The site on this Sphingomonas TPM domain-containing protein poses a mixed chemical problem. A loop, β-strands and helices place nonpolar side chains among charges of both signs, so a binder has to cover the greasy patches while finding partners for the polar groups it takes out of water.

Target sequence: MPNARPAPAGYDFPALTGRVVDSANLLSVSERRRLSNQLVDAEKKSKHQFVVVTVKSLGGHVIADYGVNLGRTWGIGRKCFNDGVLLIVAPNERKVRIEVGTGLEKALRDEEAGAIIRDDILPRFKEGKFADGIFAGSEAIIREITE

Starting design, a 67-residue minibinder: DDEDDEDDEYDLALAEAYYDSIPEIRRLFEKNGNIPAALSPEDKAEARRLAREAKRQGKKPARPYPI

This is the structural model for those sequences.
């Protein structure tokens, strides 16, 4: 299984610099710090790593494919627990995905992830309120994984 | 319902929303490198048809994303 490898040809991934990787500049400096602190606190409570990433472009790829390859490139999906989660936001393509590691699937099921996108993220994104959607979505994800 | 067939860009985006839910749609994207623009006209037409059928049946995507 190719994990922690260079990105496949045709993919351009941001560096994993922390728990918030805001390459699309959707968050202010203070918002990035606040969100990062929430993700640190959530990891302390749940033991699950949660990373929020925004990208300028999916490079024309389906976001599901982008997310799998990003997780493999960063090495998030190859831990023996495989219990991480990514919130991936591509504002220019108007797409968002919650990528759930197999070790977290019982805590954050597909129907719950779908509901978070429909109820917490999409309404705010449709109004151009990307930061609000990211925070609302992140808080909902944290609730599901912290039980 | 018939008017939806004329909105090809919307229907292809709808097909992508079913990527995780409908294996036949996923396979159409995967065989084309997971790049929607790279699908042949025939594969785009099939993806659209499957997406429209899923929508008519009231199927919701397992992990939706905005269009």
């Amino acid at each position: 299984m190719p994990n922690a490898r260079p990105a496949p040809a045709g993919y351009d991934f941001p560096a994993l610099t922390g728990r918030v990787v805001d390459s699309a500049n959707l968050l202010s400096v203070s918002e990035r710090r606040r969100l990062s602190n929430q993700l640190v606190d959530a990891e302390k409570k749940s033991k699950h790593q949660f990373v929020v990433v925004t990208v300028k472009s999916l490079g024309g790829h389906v976001i599901a494919d982008y997310g799998v390859n990003l997780g493999r490139t960063w090495g998030i999906g190859r831990k023996c627990f495989n219990d991480g989660v990514l919130l991936i936001v591509a504002p220019n393509e108007r797409k968002v995905r919650i990528e759930v590691g197999t070790g977290l699937e019982k805590a954050l099921r597909d129907e719950e992830a779908g509901a978070i996108i429909r109820d917490d993220i999409l309404p705010r994104f449709k109004e151009g309120k990307f930061a609000d959607g990211i925070f609302a979505g992140s808080e909902a994800i944290i609730r599901e994984i912290t039980e | 319902d018939d008017e939806d067939d004329e909105d090809d860009e919307y229907d292809l985006a709808l097909a992508e929303a079913y990527y995780d839910s409908i294996p036949e749609i996923r396979r159409l994207f995967e065989k084309n490198g997971n790049i929607p623009a790279a699908l042949s006209p025939e594969d785009k037409a099939e993806a659209r048809r499957l997406a429209r059928e899923a929508k008519r049946q009231g199927k919701k995507p397992a992990r939706p994303y905005p269009i």

At the start, the binder's E16, Y19, F29 and loop residues N34 and P36 gather around target V62. Binder D20 pairs with target R97, and binder residues 63 to 66 lie against the target's R94 to I98 strand and a neighbouring helix. All structures and binding effects described here are computed predictions, not measurements.

## Candidate 1: P36->Y

When P36->Y is evaluated for its effect on binding, the prediction is unfavorable. This loop proline rests against target V62, whereas the tyrosine variant cannot be placed reliably. Proline restricts the backbone, so it may help hold the loop in shape.

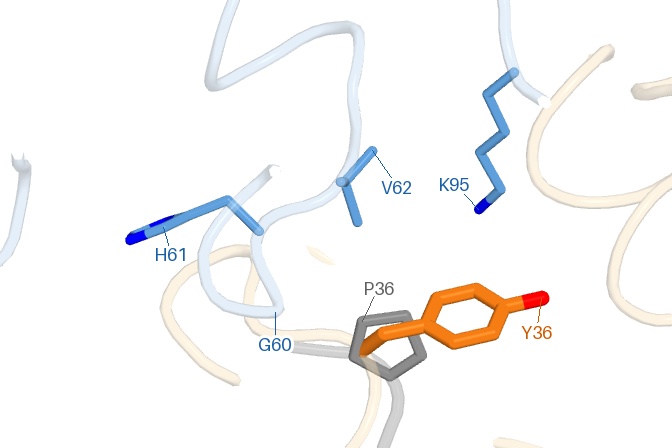
P36->Y, with the old side chain in gray, the new one in orange, and target G60, H61, V62 and K95 in blue. Dashes in these pictures mark polar contacts in a single prediction; the text goes by what most predictions agree on, which may be fewer bonds.

## Candidate 2: Y65->Q

Against the best design so far, still the starting one, Y65->Q loses heavily on predicted affinity. The tyrosine, on the binder's short strand, lies against target I63 and K95, and no dependable complex emerges with glutamine. The ring's broad surface may matter in this arrangement of the strand.

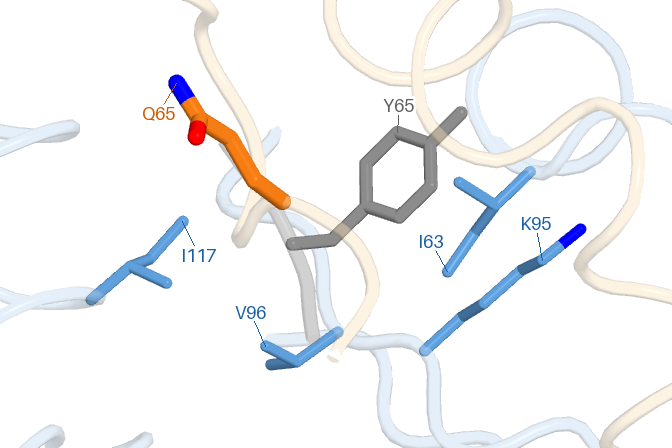
Y65->Q, overlaid on the earlier design's pose, with target I63, K95, V96 and I117.

## Candidate 3: N34->T

Following N34->T, the binder is predicted to bind much more weakly. Loop residue N34 pairs its backbone with that of target V62 and hydrogen-bonds to target D65. The variant's placement is uncertain, but a β-branched threonine plausibly suits neither the loop's conformation nor the reach to D65.

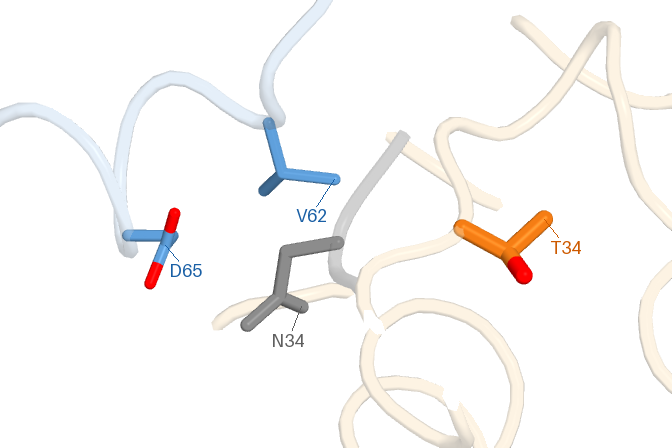
N34->T, overlaid on the earlier design's pose, with target V62 and D65.

## Candidate 4: P64->T

From what the model says, P64->T likely enhances binding greatly. The proline sits against the target helix at G114, I117 and R118, while threonine instead meets target I63 and hydrogen-bonds to target R97. Next door, binder R63 now pairs backbone to backbone with target I98, and binder Y65 leaves target I63.

Proline lacks a backbone NH and fits poorly in β-strands, which threonine favors, so the edit probably lets this segment align with the target's strand. It is carried forward.

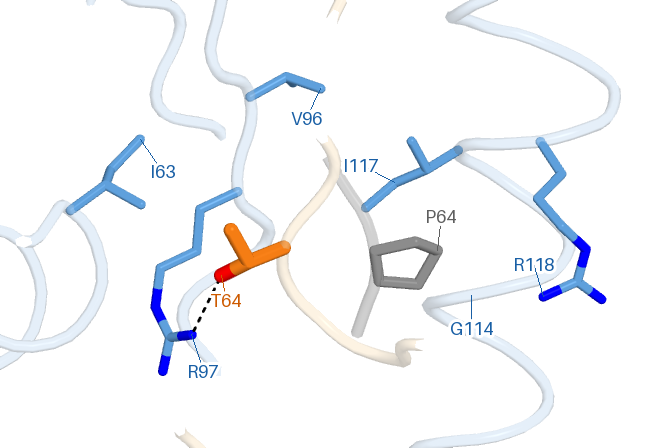
P64->T with target I63, V96, R97, G114, I117 and R118.

## Candidate 5: K60->E

When K60->E is modeled, the complex is destabilized. The loop lysine lies against target R118 despite their like charges. Glutamate replaces that packing with a salt bridge, but binder Y65 loses its hydrogen bond to the same arginine. The new charge pair apparently does not repay what it displaces.

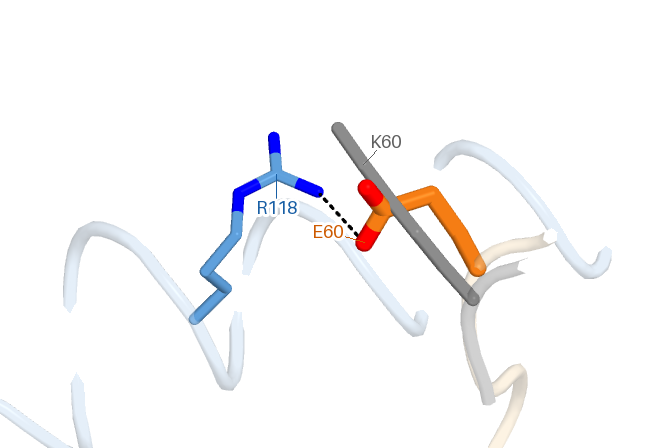
K60->E beside target R118.

## Candidate 6: S21->E + R63->K + Y65->Q + P66->I

The S21->E + R63->K + Y65->Q + P66->I mutant is expected to bind more avidly than the best design so far. In the first helix, E21 approaches the like-charged target D110, where serine had no lasting contact. K63 keeps the backbone pairing with target I98 and the salt bridge to D110, but gives up target V100 and E105. I66, like the proline, only grazes the target.

By this stage Y65 pairs with the backbone of target V96 and faces the target helix. Q65 preserves that pairing and the packing on target I117 and L122, trading a hydrogen bond to target R118 for one to the backbone of target G114. The changed setting may explain why glutamine is tolerated now, unlike in candidate 2. No single edit can be credited, and all four are carried forward.

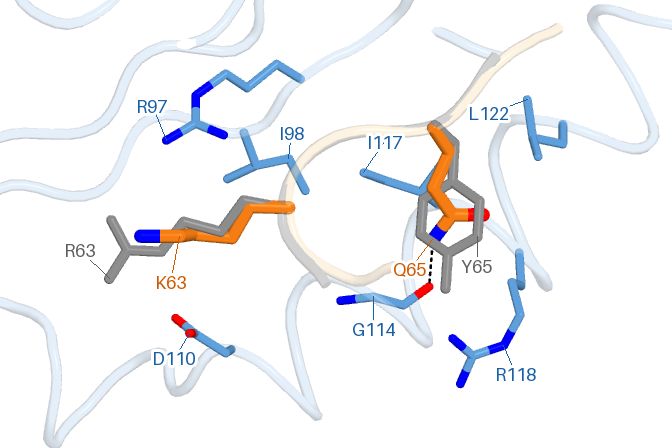
R63->K + Y65->Q with target R97, I98, D110, G114, I117, R118 and L122.

## Candidate 7: K60->N

The computed call on K60->N is strongly unfavorable. Asparagine loses the lysine's contact with target R118, and binder Q65 loses its hydrogen bond to target G114. Since neither reversing nor removing the charge helps, lysine's long aliphatic stem may be worth more than the repulsion costs.

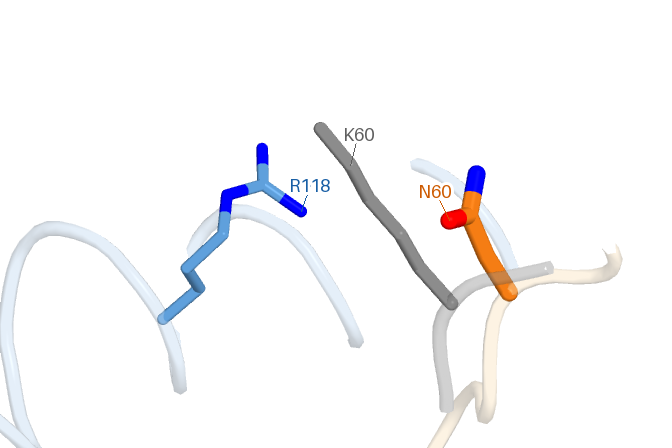
K60->N beside target R118.

## Candidate 8: E16->M

Against the best design so far, E16->M loses by a wide margin on predicted affinity. From the first helix, E16 touches target V62, hydrogen-bonds to the backbone of target I63 and forms a salt bridge with target K95. Methionine can reproduce neither polar interaction, which may be why the model finds no convincing binding mode.

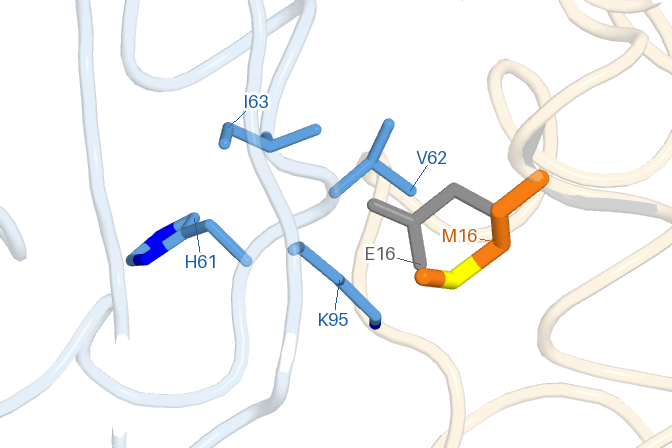
E16->M, overlaid on the earlier design's pose, with target H61, V62, I63 and K95.

## Candidate 9: P36->D

Following P36->D, modeled binding is much weaker. Proline covers target H61 and V62, while the aspartate variant has no trustworthy placement. As with tyrosine, the likely cost is the loss of a compact, rigid ring, here perhaps compounded by a charge near valine.

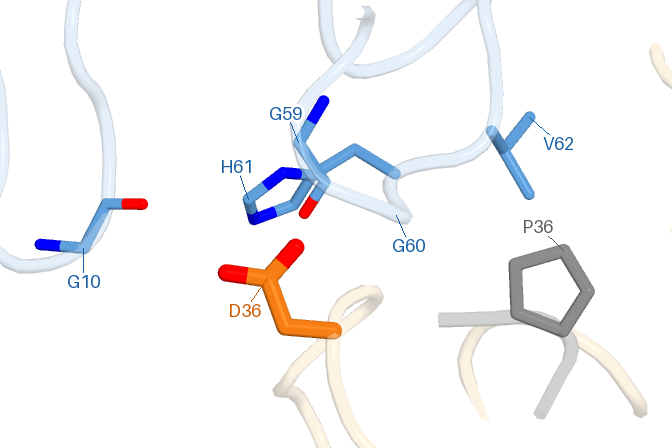
P36->D, overlaid on the earlier design's pose, with target G59, G60, H61 and V62.

## Candidate 10: A62->S

According to the model, A62->S likely has no appreciable effect on binding. Both small residues sit against target D110 from this loop position, and the hydroxyl adds no steady hydrogen bond to the target. Alanine stays.

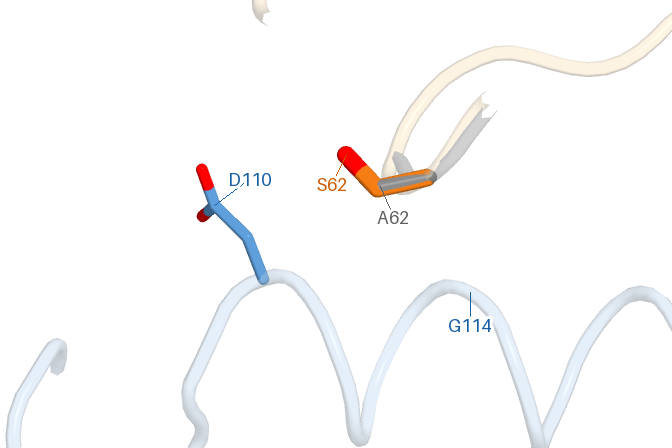
A62->S with target D110 and G114.

## Candidate 11: K63->R

When K63->R is modeled, the complex is about as stable as before. Arginine regains target V100 and E105 while keeping the backbone pairing with target I98 and the salt bridge to target D110. The shared interactions seem to be the important ones, and R63->K probably does not account for the gain in candidate 6. Lysine stays.

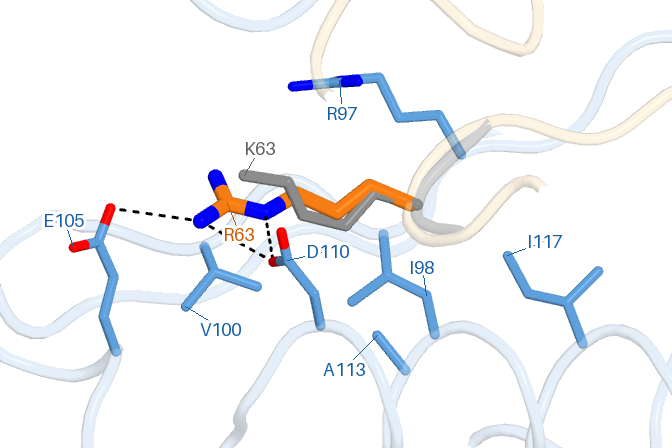
K63->R with target R97, I98, V100, E105 and D110.

## Candidate 12: E16->F + Q65->W + I66->N + I67->W

The E16->F + Q65->W + I66->N + I67->W mutant is expected to bind far less avidly than the best design so far. It removes the E16 carboxylate and puts bulky rings at both Q65 and I67, the terminal residue that pairs with the backbone of target R94 and nestles against target L122 and F125. With no reliable structure, the loss cannot be divided among the edits.

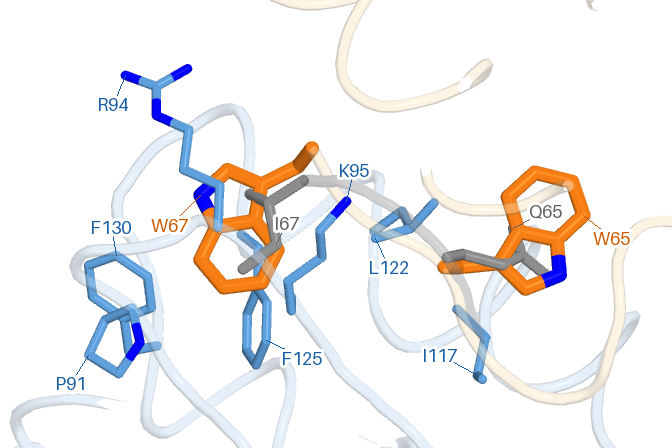
Q65->W + I67->W with target R94, K95, I117, L122, F125 and F130.

## Candidate 13: E16->D + A62->L + K63->F + T64->M

For E16->D + A62->L + K63->F + T64->M, the predicted effect on binding is strongly unfavorable. Aspartate shortens the reach toward target I63 and K95, and leucine adds bulk beside target D110. Phenylalanine cannot keep the salt bridge to D110, and methionine lacks threonine's hydroxyl for target R97. Any of these could contribute, as the variant's position on the target is unresolved.

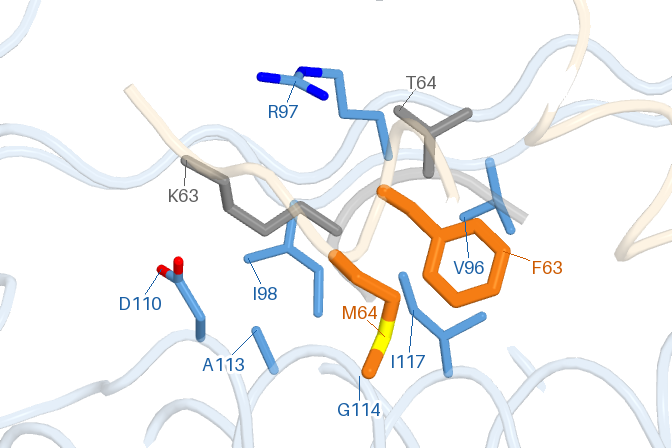
K63->F + T64->M with target V96, R97, I98, D110 and I117.

## Candidate 14: E16->Y + D20->E + E21->L + I35->V

The E16->Y + D20->E + E21->L + I35->V variant falls far behind the best design so far on predicted affinity. Binder E21 and I35 have only marginal contacts beforehand, whereas E16 and D20 form salt bridges with target K95 and R97. Disturbing those pairs is a reasonable suspect, though there is no dependable complex to inspect.

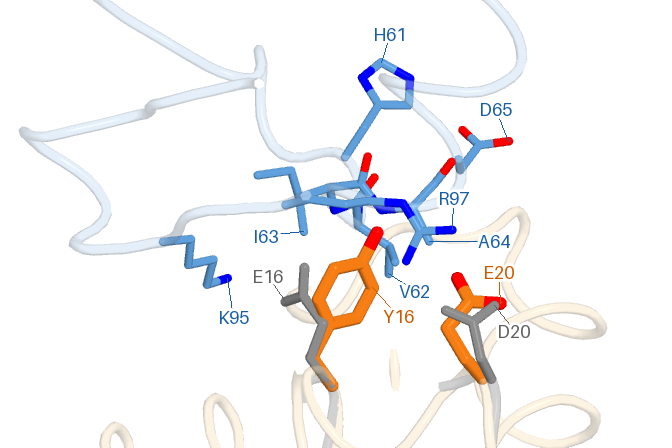
E16->Y + D20->E, overlaid on the earlier design's pose, with target V62, I63, K95 and R97.

## Candidate 15: Y19->W

Following Y19->W, the binder is predicted to bind more weakly. Either ring reaches from the first helix to target V62 and A64, but with tryptophan, binder P36 loses touch with target H61. The larger ring may nudge the binder's loop without gaining a new partner.

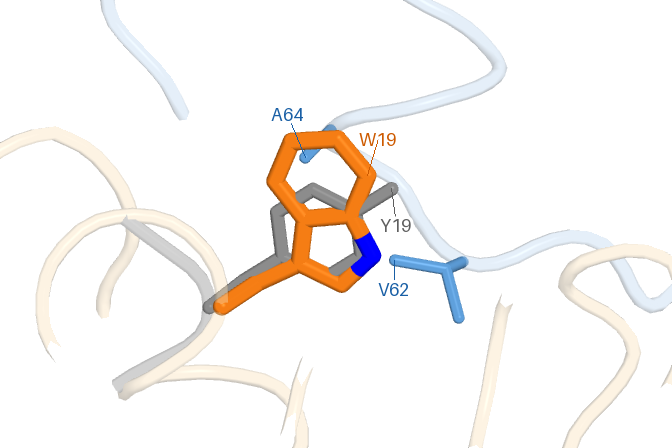
Y19->W with target V62 and A64.

## Candidate 16: E16->Q + P36->M + I66->D + I67->L

From what the model says, E16->Q + P36->M + I66->D + I67->L likely diminishes binding sharply. Q16 keeps the hydrogen bond to target I63 but loses the salt bridge to target K95, which pairs with binder D66 instead. M36 exchanges contact with target H61 for a backbone bond to target G60, and L67 extends to target V96 and F130.

These additions apparently fail to offset the losses, which include the packing of binder K60 on target R118. The result is consistent with a need for charge at position 16, but does not isolate it.

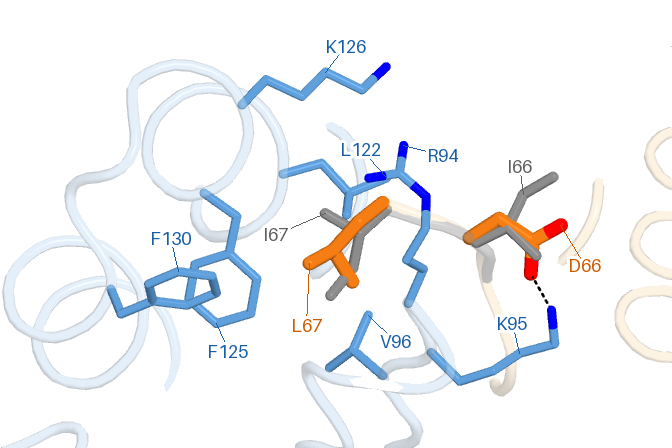
I66->D + I67->L with target R94, K95, V96, L122, F125 and F130.

## Candidate 17: Y19->I + E21->Y + P61->Q + Q65->Y

When Y19->I + E21->Y + P61->Q + Q65->Y is modeled, the complex is greatly destabilized. I19 no longer reaches target A64, and Y21 only brushes target D110. Y65 regains its hydrogen bond to target R118, but that arginine loses both the backbone bond from binder P61 and the packing from binder K60. Looser contact in both regions may explain the drop.

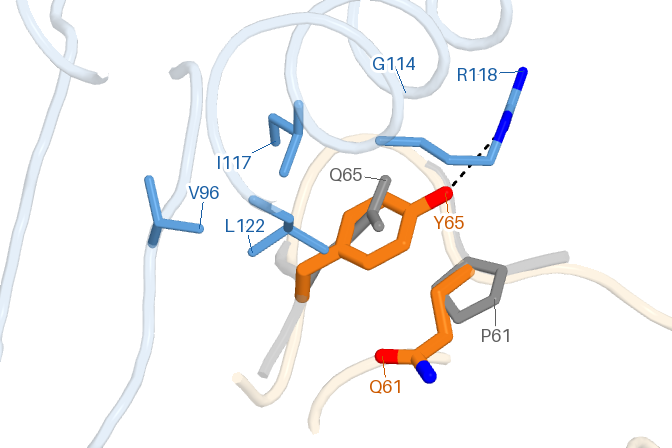
P61->Q + Q65->Y with target V96, G114, I117, R118 and L122.

## Candidate 18: E6->D + I35->K + P36->E + I66->P

The E6->D + I35->K + P36->E + I66->P mutant is expected to bind less avidly than the best design so far. Position 6 stays off the interface and position 66 at its fringe. K35 hydrogen-bonds to the backbone of target G59, and E36 gains a backbone bond to target G60 and a salt bridge with target K95. These polar gains may not repay the lost packing of P36 on target H61 and V62, and of binder K60 on target R118.

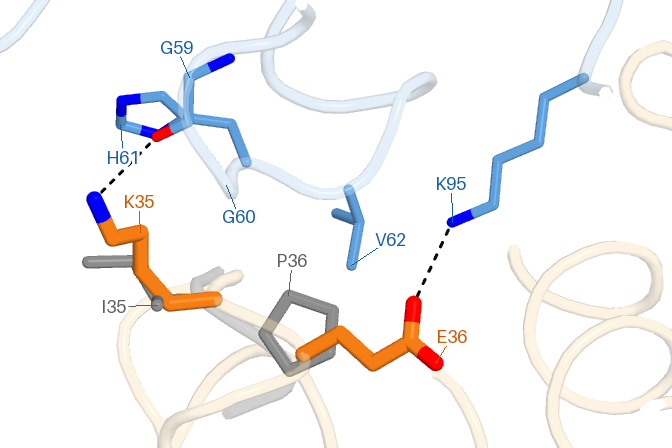
I35->K + P36->E with target G59, G60, H61, V62 and K95.

## Candidate 19: K63->R + T64->Q + Q65->Y + I66->P

When K63->R + T64->Q + Q65->Y + I66->P is evaluated, the computed call is unfavorable. Backbone pairing with target V96 and I98 survives, Q64 still hydrogen-bonds to target R97, and Y65 bonds to target R118 in place of target G114. The contacts do not explain the loss. Since K63->R is neutral alone, suspicion falls on the other edits.

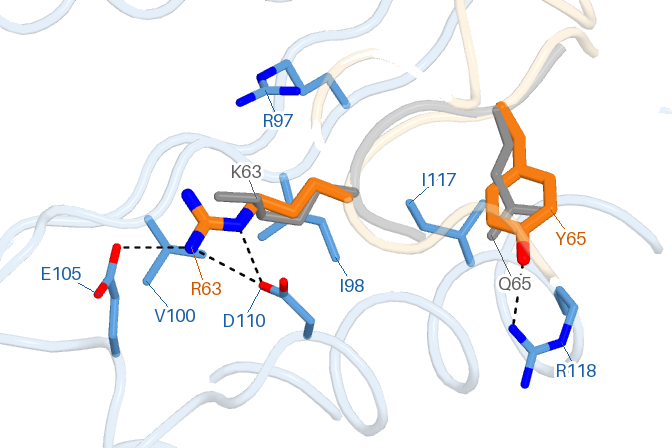
K63->R + Q65->Y with target R97, I98, E105, D110, I117 and R118.

## What the predictions favor

The best design overall is candidate 6, which carries S21->E + R63->K + P64->T + Y65->Q + P66->I. Its interface is modeled with confidence, and it is predicted to bind far better than the start.

Final sequence: DDEDDEDDEYDLALAEAYYDEIPEIRRLFEKNGNIPAALSPEDKAEARRLAREAKRQGKKPAKTQII

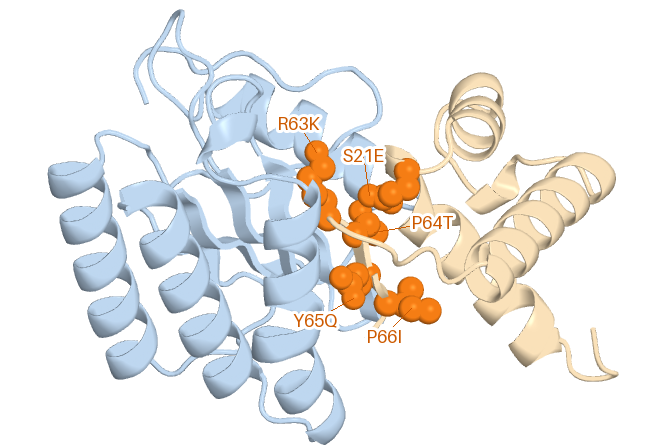
The final complex, with the target in pale blue, the binder in pale orange, and side chains that differ from the start as orange spheres.

The predictions favor a binder whose residues 63, 65 and 67 pair backbone to backbone with target I98, V96 and R94. Threonine in place of proline at 64 is the one large gain traced to a single edit. Position 63 takes lysine or arginine opposite target D110, and 62 takes alanine or serine. Glutamine at 65 is accepted in the design containing T64, while I67 supplies a nonpolar side chain for target L122 and F125.

Around target V62, the predictions favor glutamate at binder position 16, tyrosine over tryptophan at 19, and asparagine and proline at 34 and 36. Binder D20 and F29 also engage the target, though neither is tested alone. They argue against replacing E16, N34 or P36, and against removing K60 merely because it neighbours a like charge. On this surface, a new salt bridge gained at the expense of existing packing tends to be a poor trade in the model.